# Side-chain replacements in a nanobody directed at a DUF4783 domain

The nanobody covered a surface of β-strands on a DUF4783 domain-containing protein from Chitinophagaceae, where hydrophobic side chains lay beside charged ones, and extended to a neighboring loop and the C-terminal tail. All structures and binding outcomes described here were computed, and none was measured.

Target sequence: MEFIIPIKTVGKALLISGLLMSFTVMNPFNNVVSALKKGNVDELSHYFDNMVEITLPANANSYSKSQAMVILKEFFANNPVKNFRLIHKGNSGEGSSFGIGNLETEKGIYRTTFFFREKGDSFVIQELRFERKKE

Starting nanobody: QVQLQESGGGLVQAGGSLRLSCAASRSLSSASDMNWYRQPPGMQRELVATIFYRGRKFYADSVKGRFTISRDRARNTVYLQMNSLKPEDTGVYYCNANVRDELTGLLEDYWGQGTQVTVSS

Folding the sequences together gives this model.
């Protein structure tokens, strides 16, 4: 496989990369929804700020990005995700927005709220709330 | 157990205003979100406005700039001020509370019975 064939591969890779960057910029809600459906903290963490507030049934604290990843990986390990269904979304018009959905897990359903804020040309998650629903 | 009671609905001409109230039968925990939903004729119930327990407010795009949600914790009441009403705003408006039970730690949903809003052209 010489450089000629890699040139074709590089061209395809550039197109894929361009599409992915455009998609990421245009649909942060879809990316977070996808990560929640999978319980994928590494994908969620792409949207974490330096600090992120996390509310769980037992506590609510502000965590660094690395601490938030540990806390959330443990949460999803203890609550294997079956599905996530986004129910509502909206914005304040001041660069803040939110999503609300139901995180369906093997241990129960969590009302899950995530708050975004604009930061430069991107969006960051400032807060994640996981609230165990009765029944 | 919390009971929610809506009031303030009625018939109004397009361009008019109404103020809906939702009174709770007792004080809600500080960690309670309050919502207004509406159900247009023959359609599914849809979220109209939310006031989160920390005070953030969000609105459906169809009502942003015309509707204002507010909460008076001392009166255990949430309001929806609806201005510049359109026939499309016609429906049954429901108050909804997402309340964390302090004893169980579980989130409980409470719904009012609804109040009819009719906007004539």
């Amino acid at each position: 496989m010489e450089f000629i064939i890699p040139i074709k591969t590089v061209g395809k890779a550039l197109l894929i990369s361009g599409l992915l960057m455009s998609f990421t910029v245009m649909n942060p809600f879809n990316n977070v929804v996808s990560a929640l459906k999978k319980g994928n903290v590494d994908e969620l963490s792409h949207y974490f700020d330096n600090m992120v507030e996390i509310t769980l049934p037992a506590n609510a604290n502000s965590y660094s990005k690395s601490q938030a990843m540990v806390i959330l990986k443990e949460f999803f390990a203890n609550n294997p995700v079956k599905n996530f269904r986004l129910i509502h979304k909206g914005n304040s018009g001041e660069g803040s927005s939110f999503g609300i959905g139901n995180l369906e897990t093997e241990k129960g359903i969590y009302r899950t709220t995530f708050f975004f804020r604009e930061k430069g040309d991107s969006f960051v998650i400032q807060e994640l709330r996981f609230e165990r629903k009765k029944e | 157990q919390v009971q929610l009671q809506e009031s303030g609905g009625g018939l109004v001409q397009a361009g008019g205003s109404l103020r809906l109230s939702c009174a709770a039968s007792r004080s809600l925990s500080s960690a309670s979100d309050m919502n207004w939903y509406r159900q247009p004729p023959g359609m599914q119930r849809e979220l109209v406005a939310t006031i989160f327990y920390r005070g953030r407010k969000f609105y459906a795009d169809s009502v942003k700039g015309r509707f204002t949600i507010s909460r008076d914790r001392a009166r255990n009441t949430v309001y929806l001020q609806m201005n510049s009403l359109k026939p499309e705003d016609t429906g049954v408006y429901y108050c909804n509370a997402n309340v964390r039970d302090e004893l169980t730690g579980l989130l409980e949903d409470y719904w009012g019975q609804g109040t009819q809003v009719t906007v004539s052209s």

Residues were numbered sequentially along each chain, without an antibody numbering scheme. Each design was built on and compared with the baseline, the best sequence up to that point. All replacements were in the nanobody, and its partners are labeled as target residues.

## Design 1: Phe52Tyr and Leu107Asp

Phe52 in CDR2 rested on target Phe98, Ile100, Thr113 and Phe115. Leu107 in CDR3 lay against target Arg111 and Glu131 and made backbone hydrogen bonds to target Arg132 and Lys134. The predicted effect on binding was strongly unfavorable, and the baseline stood. No reliable arrangement of the complex emerged. A hydroxyl on a hydrophobic patch or a carboxylate beside target Glu131 could each have been responsible.

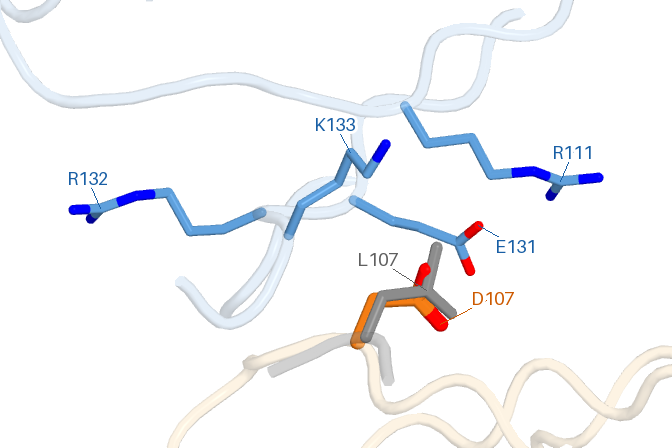
Leu107Asp near target Arg111, Glu131 and Arg132, with the old side chain gray, the new one orange and target residues blue. Each close-up shows one of several predicted models, with close polar atoms joined by dashes; the text goes by what most predictions agree on, which may be fewer bonds.

## Design 2: Tyr53Phe and Leu106Trp

Tyr53 in CDR2 leaned on target Arg129, and Leu106 in CDR3 on target Arg132 and Lys134. With these replacements, the nanobody was predicted to bind worse, and neither was kept. Both new rings had the same partners as before, so the contacts did not explain the decline.

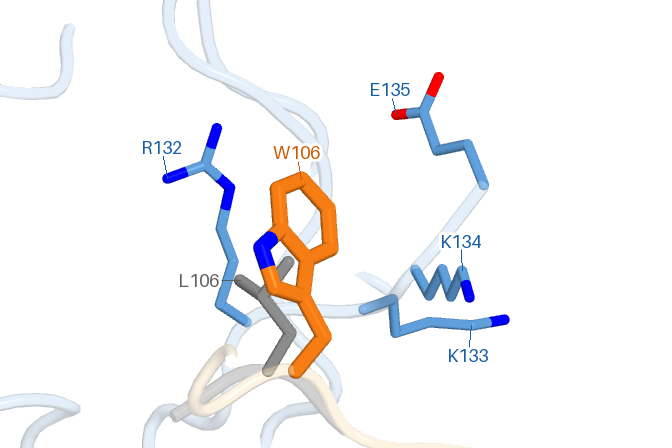
Leu106Trp near target Arg132, Lys133 and Lys134.

## Design 3: Gly105Leu

Gly105 in CDR3 only grazed target Arg132. Predicted binding with leucine improved, and this design became the baseline. Leu105 reached target Pro57 and Ala58, a nonpolar loop surface that glycine had no side chain to cover. The added burial probably outweighed the loss of contacts between nanobody Phe58 and target Asn91, Ser92 and Ser97.

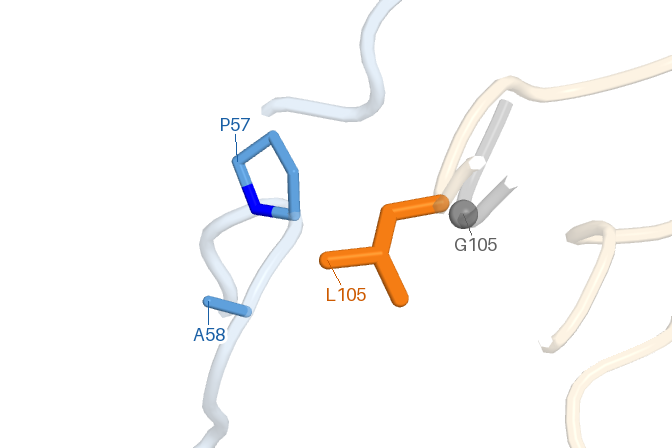
Gly105Leu beside target Pro57 and Ala58.

## Design 4: Phe58Pro and Arg100Ser

Phe58 in CDR2 covered target Gly90 and Phe98, while Arg100 in CDR3 brushed target Leu56 and Pro57. Once both were replaced, the modeled interaction weakened, and the baseline was retained. Pro58 met target Ser92 and Phe98, Ser100 scarcely reached target Glu131, and nanobody Phe52 lost target Phe98. Reduced aromatic packing was a plausible cause.

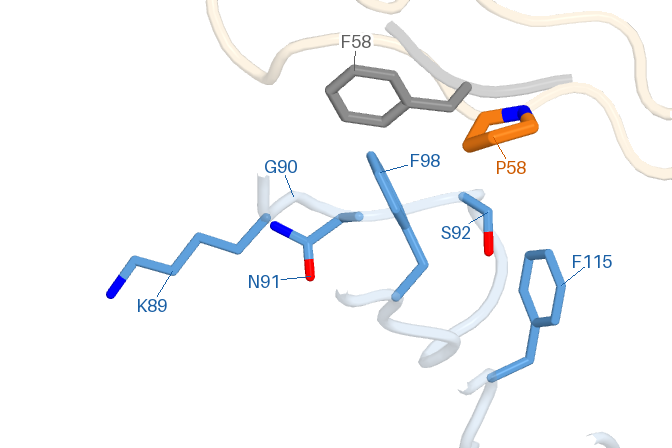
Phe58Pro near target Gly90, Ser92 and Phe98.

## Design 5: Phe52Met and Arg54Phe

Phe52 sat on target Phe98, Ile100 and Phe115, and Arg54 in CDR2 formed salt bridges with target Glu53 and Glu127. The computed effect on binding was highly unfavorable, and the pair was discarded. Met52 retained only target Phe115, which nanobody Phe58 now also touched, and Phe54 lay on target Glu127 with no charge to offer. Both the lost packing and the lost salt bridges may have mattered.

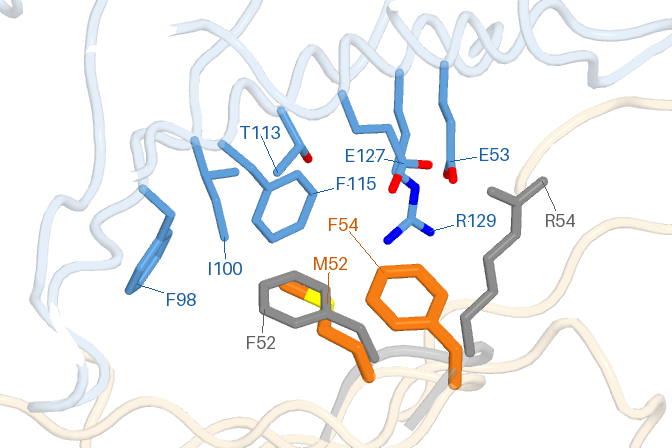
Phe52Met and Arg54Phe among target Glu53, Phe98, Ile100, Phe115 and Glu127.

## Design 6: Lys57Arg

Lys57 in CDR2 made marginal contact with target Ser92. With arginine there, the nanobody was expected to bind about equally well, and the baseline kept lysine. Arg57 was just as peripheral, consistent with an exchange of like charges at a largely exposed position.

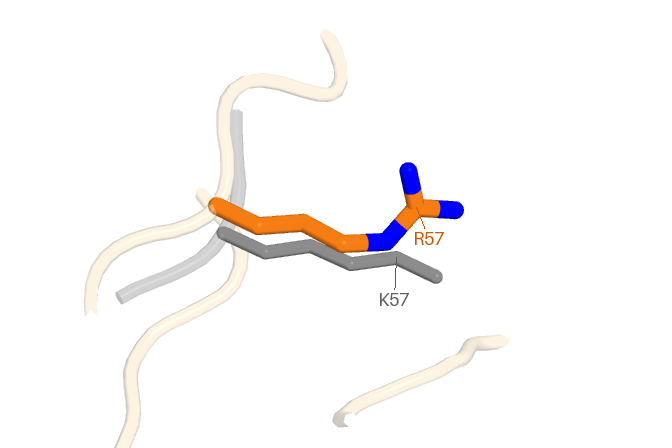
Lys57Arg, with no target residue close enough to be drawn.

## Design 7: Phe52Met and Leu106Ile

Phe52 spanned target Phe98, Ile100 and Phe115, and Leu106 lay along target Arg132 and Lys134. Predicted binding with the pair worsened, leaving the baseline unchanged. Met52 kept only target Phe115 and Ile106 only target Lys134, while nanobody Leu107 lost its backbone hydrogen bond to that lysine. Gains elsewhere, including a salt bridge from nanobody Arg56 to target Glu53, apparently did not compensate for looser packing at both sites.

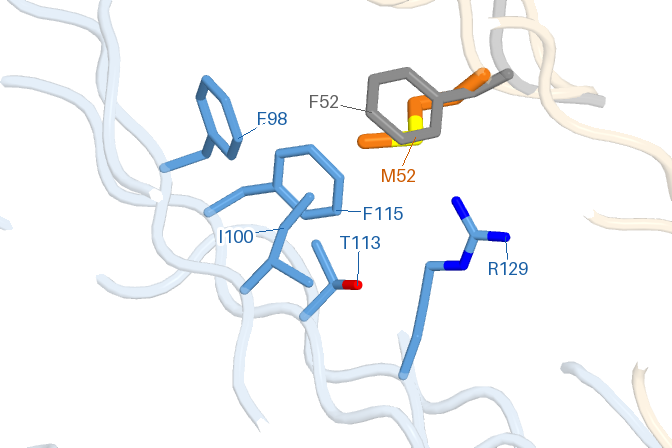
Phe52Met near target Phe98, Ile100 and Phe115.

## Design 8: Leu107Tyr

The Leu107 side chain touched both target Arg111 and Glu131. Once tyrosine was introduced, the predicted interaction weakened, so leucine stayed. Tyr107 preserved the backbone hydrogen bonds and the contact with target Glu131 but lost target Arg111. The flat, larger ring probably fitted this site less well than branched leucine.

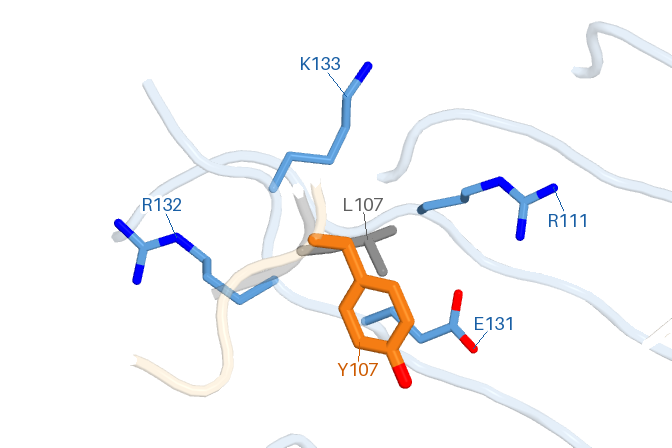
Leu107Tyr near target Arg111 and Glu131.

## Design 9: Asp33Met and Phe52Tyr

Asp33 in CDR1 formed a salt bridge with target Arg129, although it also lay near the like-charged target Glu131. Phe52 covered target Phe98, Ile100 and Phe115. The predicted effect on binding was unfavorable, and neither replacement was adopted. Met33 touched target Ile100, while Tyr52 shifted to target Thr113, Phe115 and Arg129. The missing salt bridge, the displaced ring or both could account for the result.

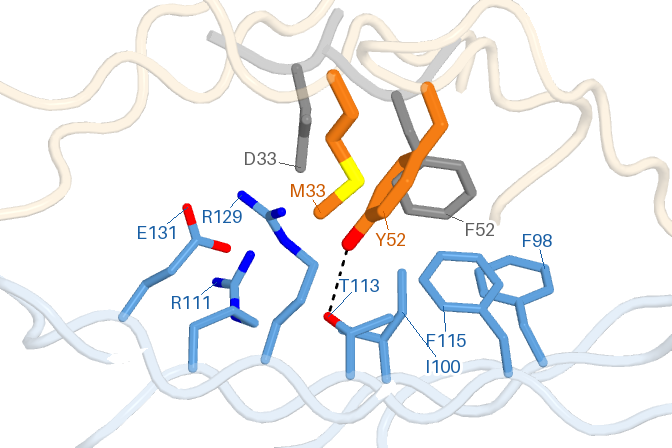
Asp33Met and Phe52Tyr among target Phe98, Ile100, Phe115 and Arg129.

## Design 10: Arg54Lys and Arg100Val

Arg54 bridged target Glu53 and Glu127, whereas Arg100 had little contact beyond brushing target Leu56 and Pro57. With both replaced, the nanobody was predicted to bind better, and this became the baseline. Lys54 kept both salt bridges and also packed against target Glu127, and Val100 settled against target Glu131. Nanobody Asp33 gained a salt bridge to target Arg111, and nanobody Leu107 reached target Lys133. Closer packing with the charge pairing intact probably helped, although the two replacements were not separated.

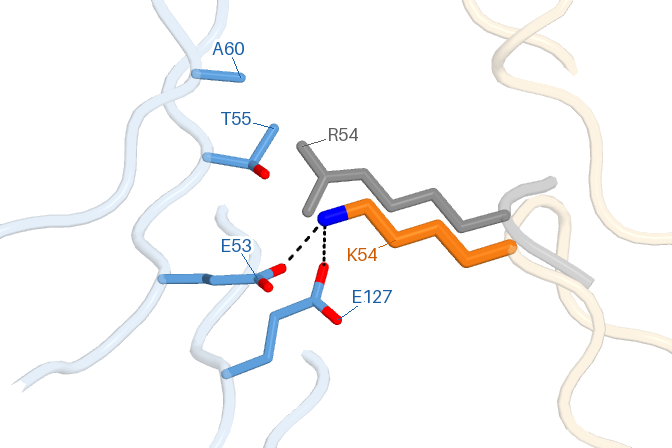
Arg54Lys near target Glu53 and Glu127.

## Design 11: Arg56Lys and Leu105His

Arg56 in CDR2 lay on target Phe115 and paired with target Glu127, while Leu105 covered target Pro57 and Ala58. Predicted binding roughly held, and the baseline was kept. Lys56 retained only target Phe115, and His105 only target Ala58. The contacts did not explain why these losses were tolerated.

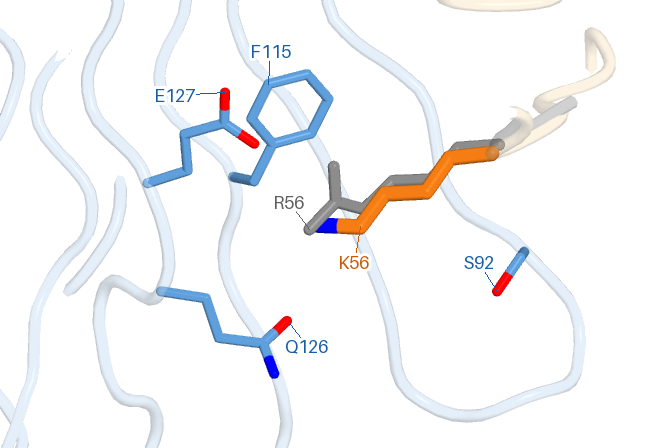
Arg56Lys near target Phe115, Gln126 and Glu127.

## Design 12: Leu103Val and Leu105Phe

Leu103 in CDR3 had no consistent target partner, and Leu105 rested on target Pro57 and Ala58. Once the pair was introduced, the modeled interaction strengthened, and both replacements entered the baseline. Val103 also lacked a consistent partner, while Phe105 covered the same two loop residues. Aromatic rings often stack well on proline, which may explain the gain, but an indirect effect of Val103 could not be excluded.

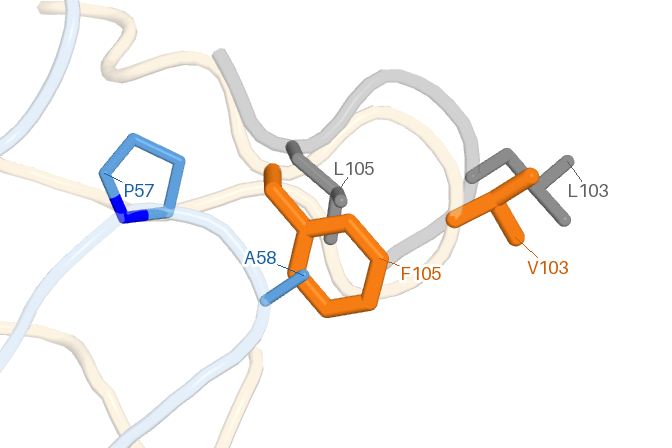
Leu103Val and Leu105Phe, shown with target Pro57 and Ala58.

## Design 13: Phe58Leu and Phe105Pro

Phe58 lay over target Gly90 and Phe98, and Phe105 over target Pro57 and Ala58. The computed effect on binding was strongly unfavorable, and both phenylalanines stayed. Leu58 kept the same partners, Pro105 lost target Ala58, and nanobody Asp33 came close to the like-charged target Glu131. Smaller packing surfaces, or proline's constraint on the CDR3 backbone, may have contributed.

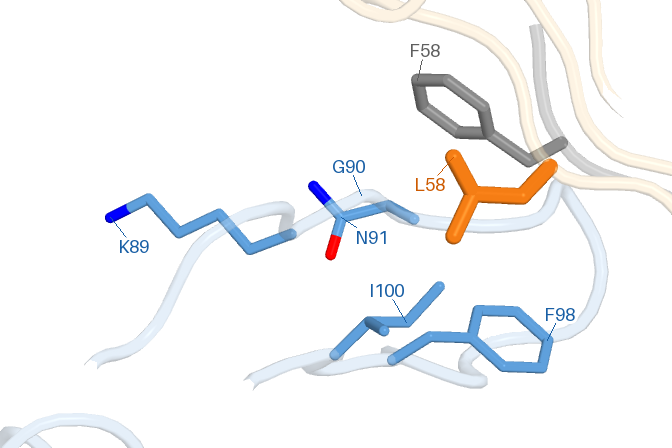
Phe58Leu near target Gly90, Phe98 and Ile100.

## Design 14: Tyr53Phe and Phe105Leu

Tyr53 contacted target Arg129, and Phe105 contacted target Pro57 and Ala58. With these replacements, the nanobody was expected to bind worse, and the baseline stood. Neither position changed partners. The decline agreed with designs 2 and 12 in suggesting a preference for tyrosine at 53 or phenylalanine at 105, without distinguishing between them.

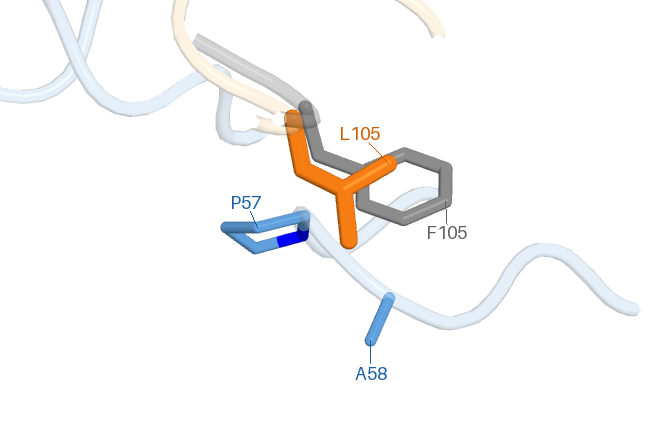
Phe105Leu beside target Pro57 and Ala58.

## Design 15: Phe52Met

Phe52, which packed against target Phe98, Ile100 and Phe115, was here replaced alone. Predicted binding worsened sharply, and phenylalanine was retained. Met52 touched both target phenylalanines but missed target Ile100. Nanobody Phe58 moved from target Gly90 toward target Ser92 and Phe115, and nanobody Asp33 approached target Glu131. A flexible, narrow side chain apparently could not cover this patch as a rigid ring did.

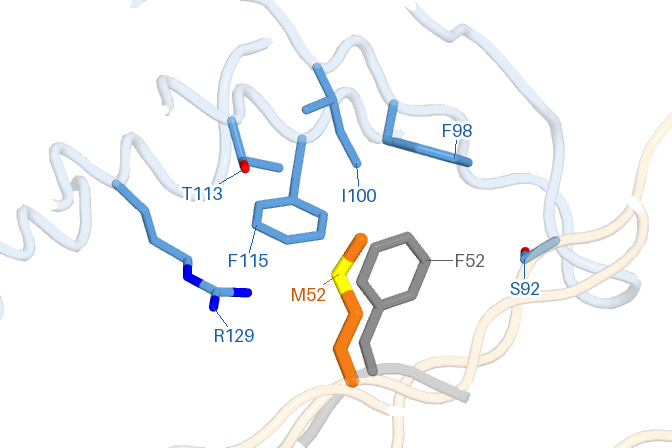
Phe52Met near target Phe98, Ile100 and Phe115.

## Design 16: Asp33Asn and Val100Pro

Asp33 paired with target Arg129, and Val100 lay against target Glu131. Once both were replaced, the predicted interaction weakened greatly, and the design was set aside. Asn33 merely grazed target Ile100, and Pro100 had no consistent partner. Nanobody Phe52 also lost target Ile100, and nanobody Lys54 its salt bridge to target Glu127. These losses probably outweighed the new contacts, which included a hydrogen bond from nanobody Ser32 to target Glu131.

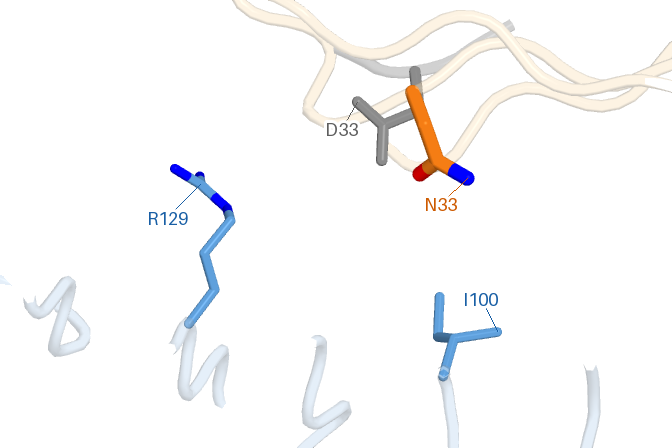
Asp33Asn near target Ile100 and Arg129.

## Design 17: Lys57Ser and Glu108Asp

Lys57 skimmed target Asn91, Ser92 and Gly93, while Glu108 in CDR3 both packed against target Lys134 and formed a salt bridge with it. The predicted effect on binding was unfavorable, and the baseline remained. Ser57 only brushed target Ser92, and Asp108 kept the salt bridge without the packing. The shorter acid may have covered the lysine less well, though a contribution from Ser57 was possible.

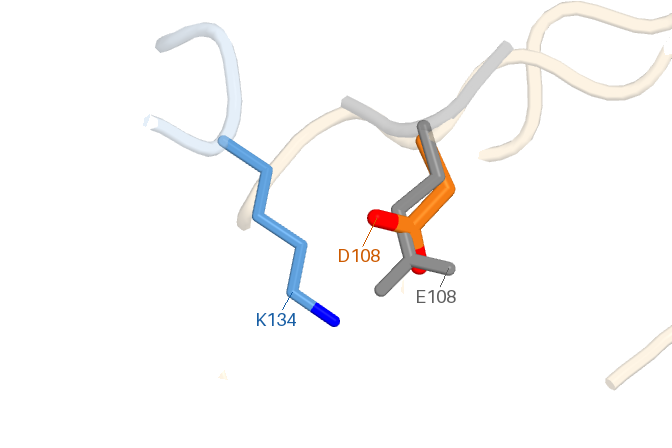
Glu108Asp beside target Lys134.

## Design 18: Tyr53Gly and Phe105Gly

Tyr53 rested on target Arg129, and Phe105 on target Pro57 and Ala58. With glycine at both positions, the nanobody was predicted to bind far worse, and neither replacement was kept. Gly53 had no consistent partner, and Gly105 only grazed target Arg132. Removing both rings probably cost buried surface and may have loosened the loops.

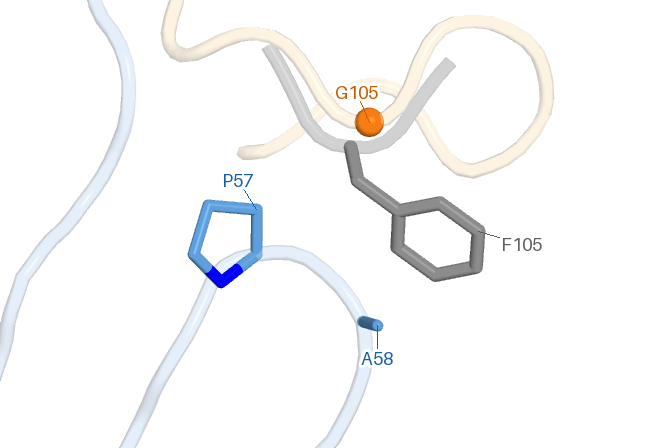
Phe105Gly beside target Pro57 and Ala58.

## The resulting nanobody

Design 12 was the best overall, differing from the start by Arg54Lys, Arg100Val, Leu103Val and Gly105Phe. It was predicted to bind far better than the starting nanobody, and its interface was modeled with confidence.

Final sequence: QVQLQESGGGLVQAGGSLRLSCAASRSLSSASDMNWYRQPPGMQRELVATIFYKGRKFYADSVKGRFTISRDRARNTVYLQMNSLKPEDTGVYYCNANVVDEVTFLLEDYWGQGTQVTVSS

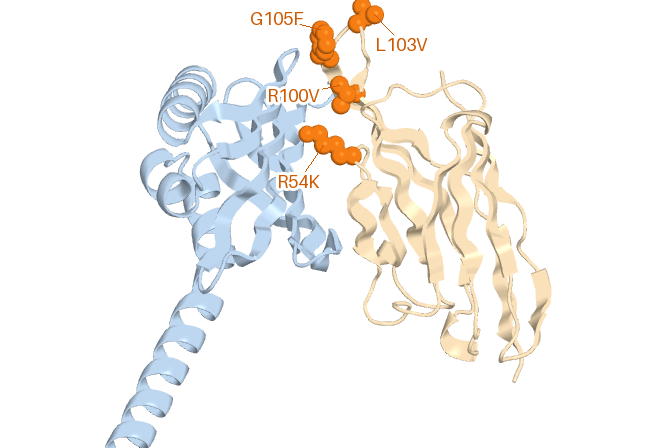
The whole final complex, with the target pale blue, the nanobody pale orange and side chains that differ from the start as orange spheres.

## What the predictions favored on this target

The predictions favored aromatic cover of the hydrophobic strands, with nanobody Phe52 on target Phe98, Ile100 and Phe115, and nanobody Phe58 on target Gly90 and Phe98. They also favored a large nonpolar side chain at nanobody position 105 over target Pro57 and Ala58, with phenylalanine in the best design. Toward the target's C-terminus, leucine suited nanobody position 107, whose backbone bonded to target Arg132 and Lys134. Positions 52, 105 and 107 each had support from a single replacement.

Evidence from paired replacements favored complementary charges around this packing: nanobody Asp33 for target Arg129, Lys54 for target Glu53 and Glu127, and Glu108 for target Lys134. It also favored nanobody Tyr53, Val100 and Leu106. Nanobody Tyr37 and Leu47 on target His88, and Asn98 on target Arg111, were never varied, while conservative replacements at nanobody positions 56 and 57 were tolerated.

The predictions argued most directly against methionine at nanobody position 52, glycine at 105 and tyrosine at 107. Designs that neutralized position 33 or 54, or placed proline at 58, 100 or 105, were also disfavored, although each carried a second replacement.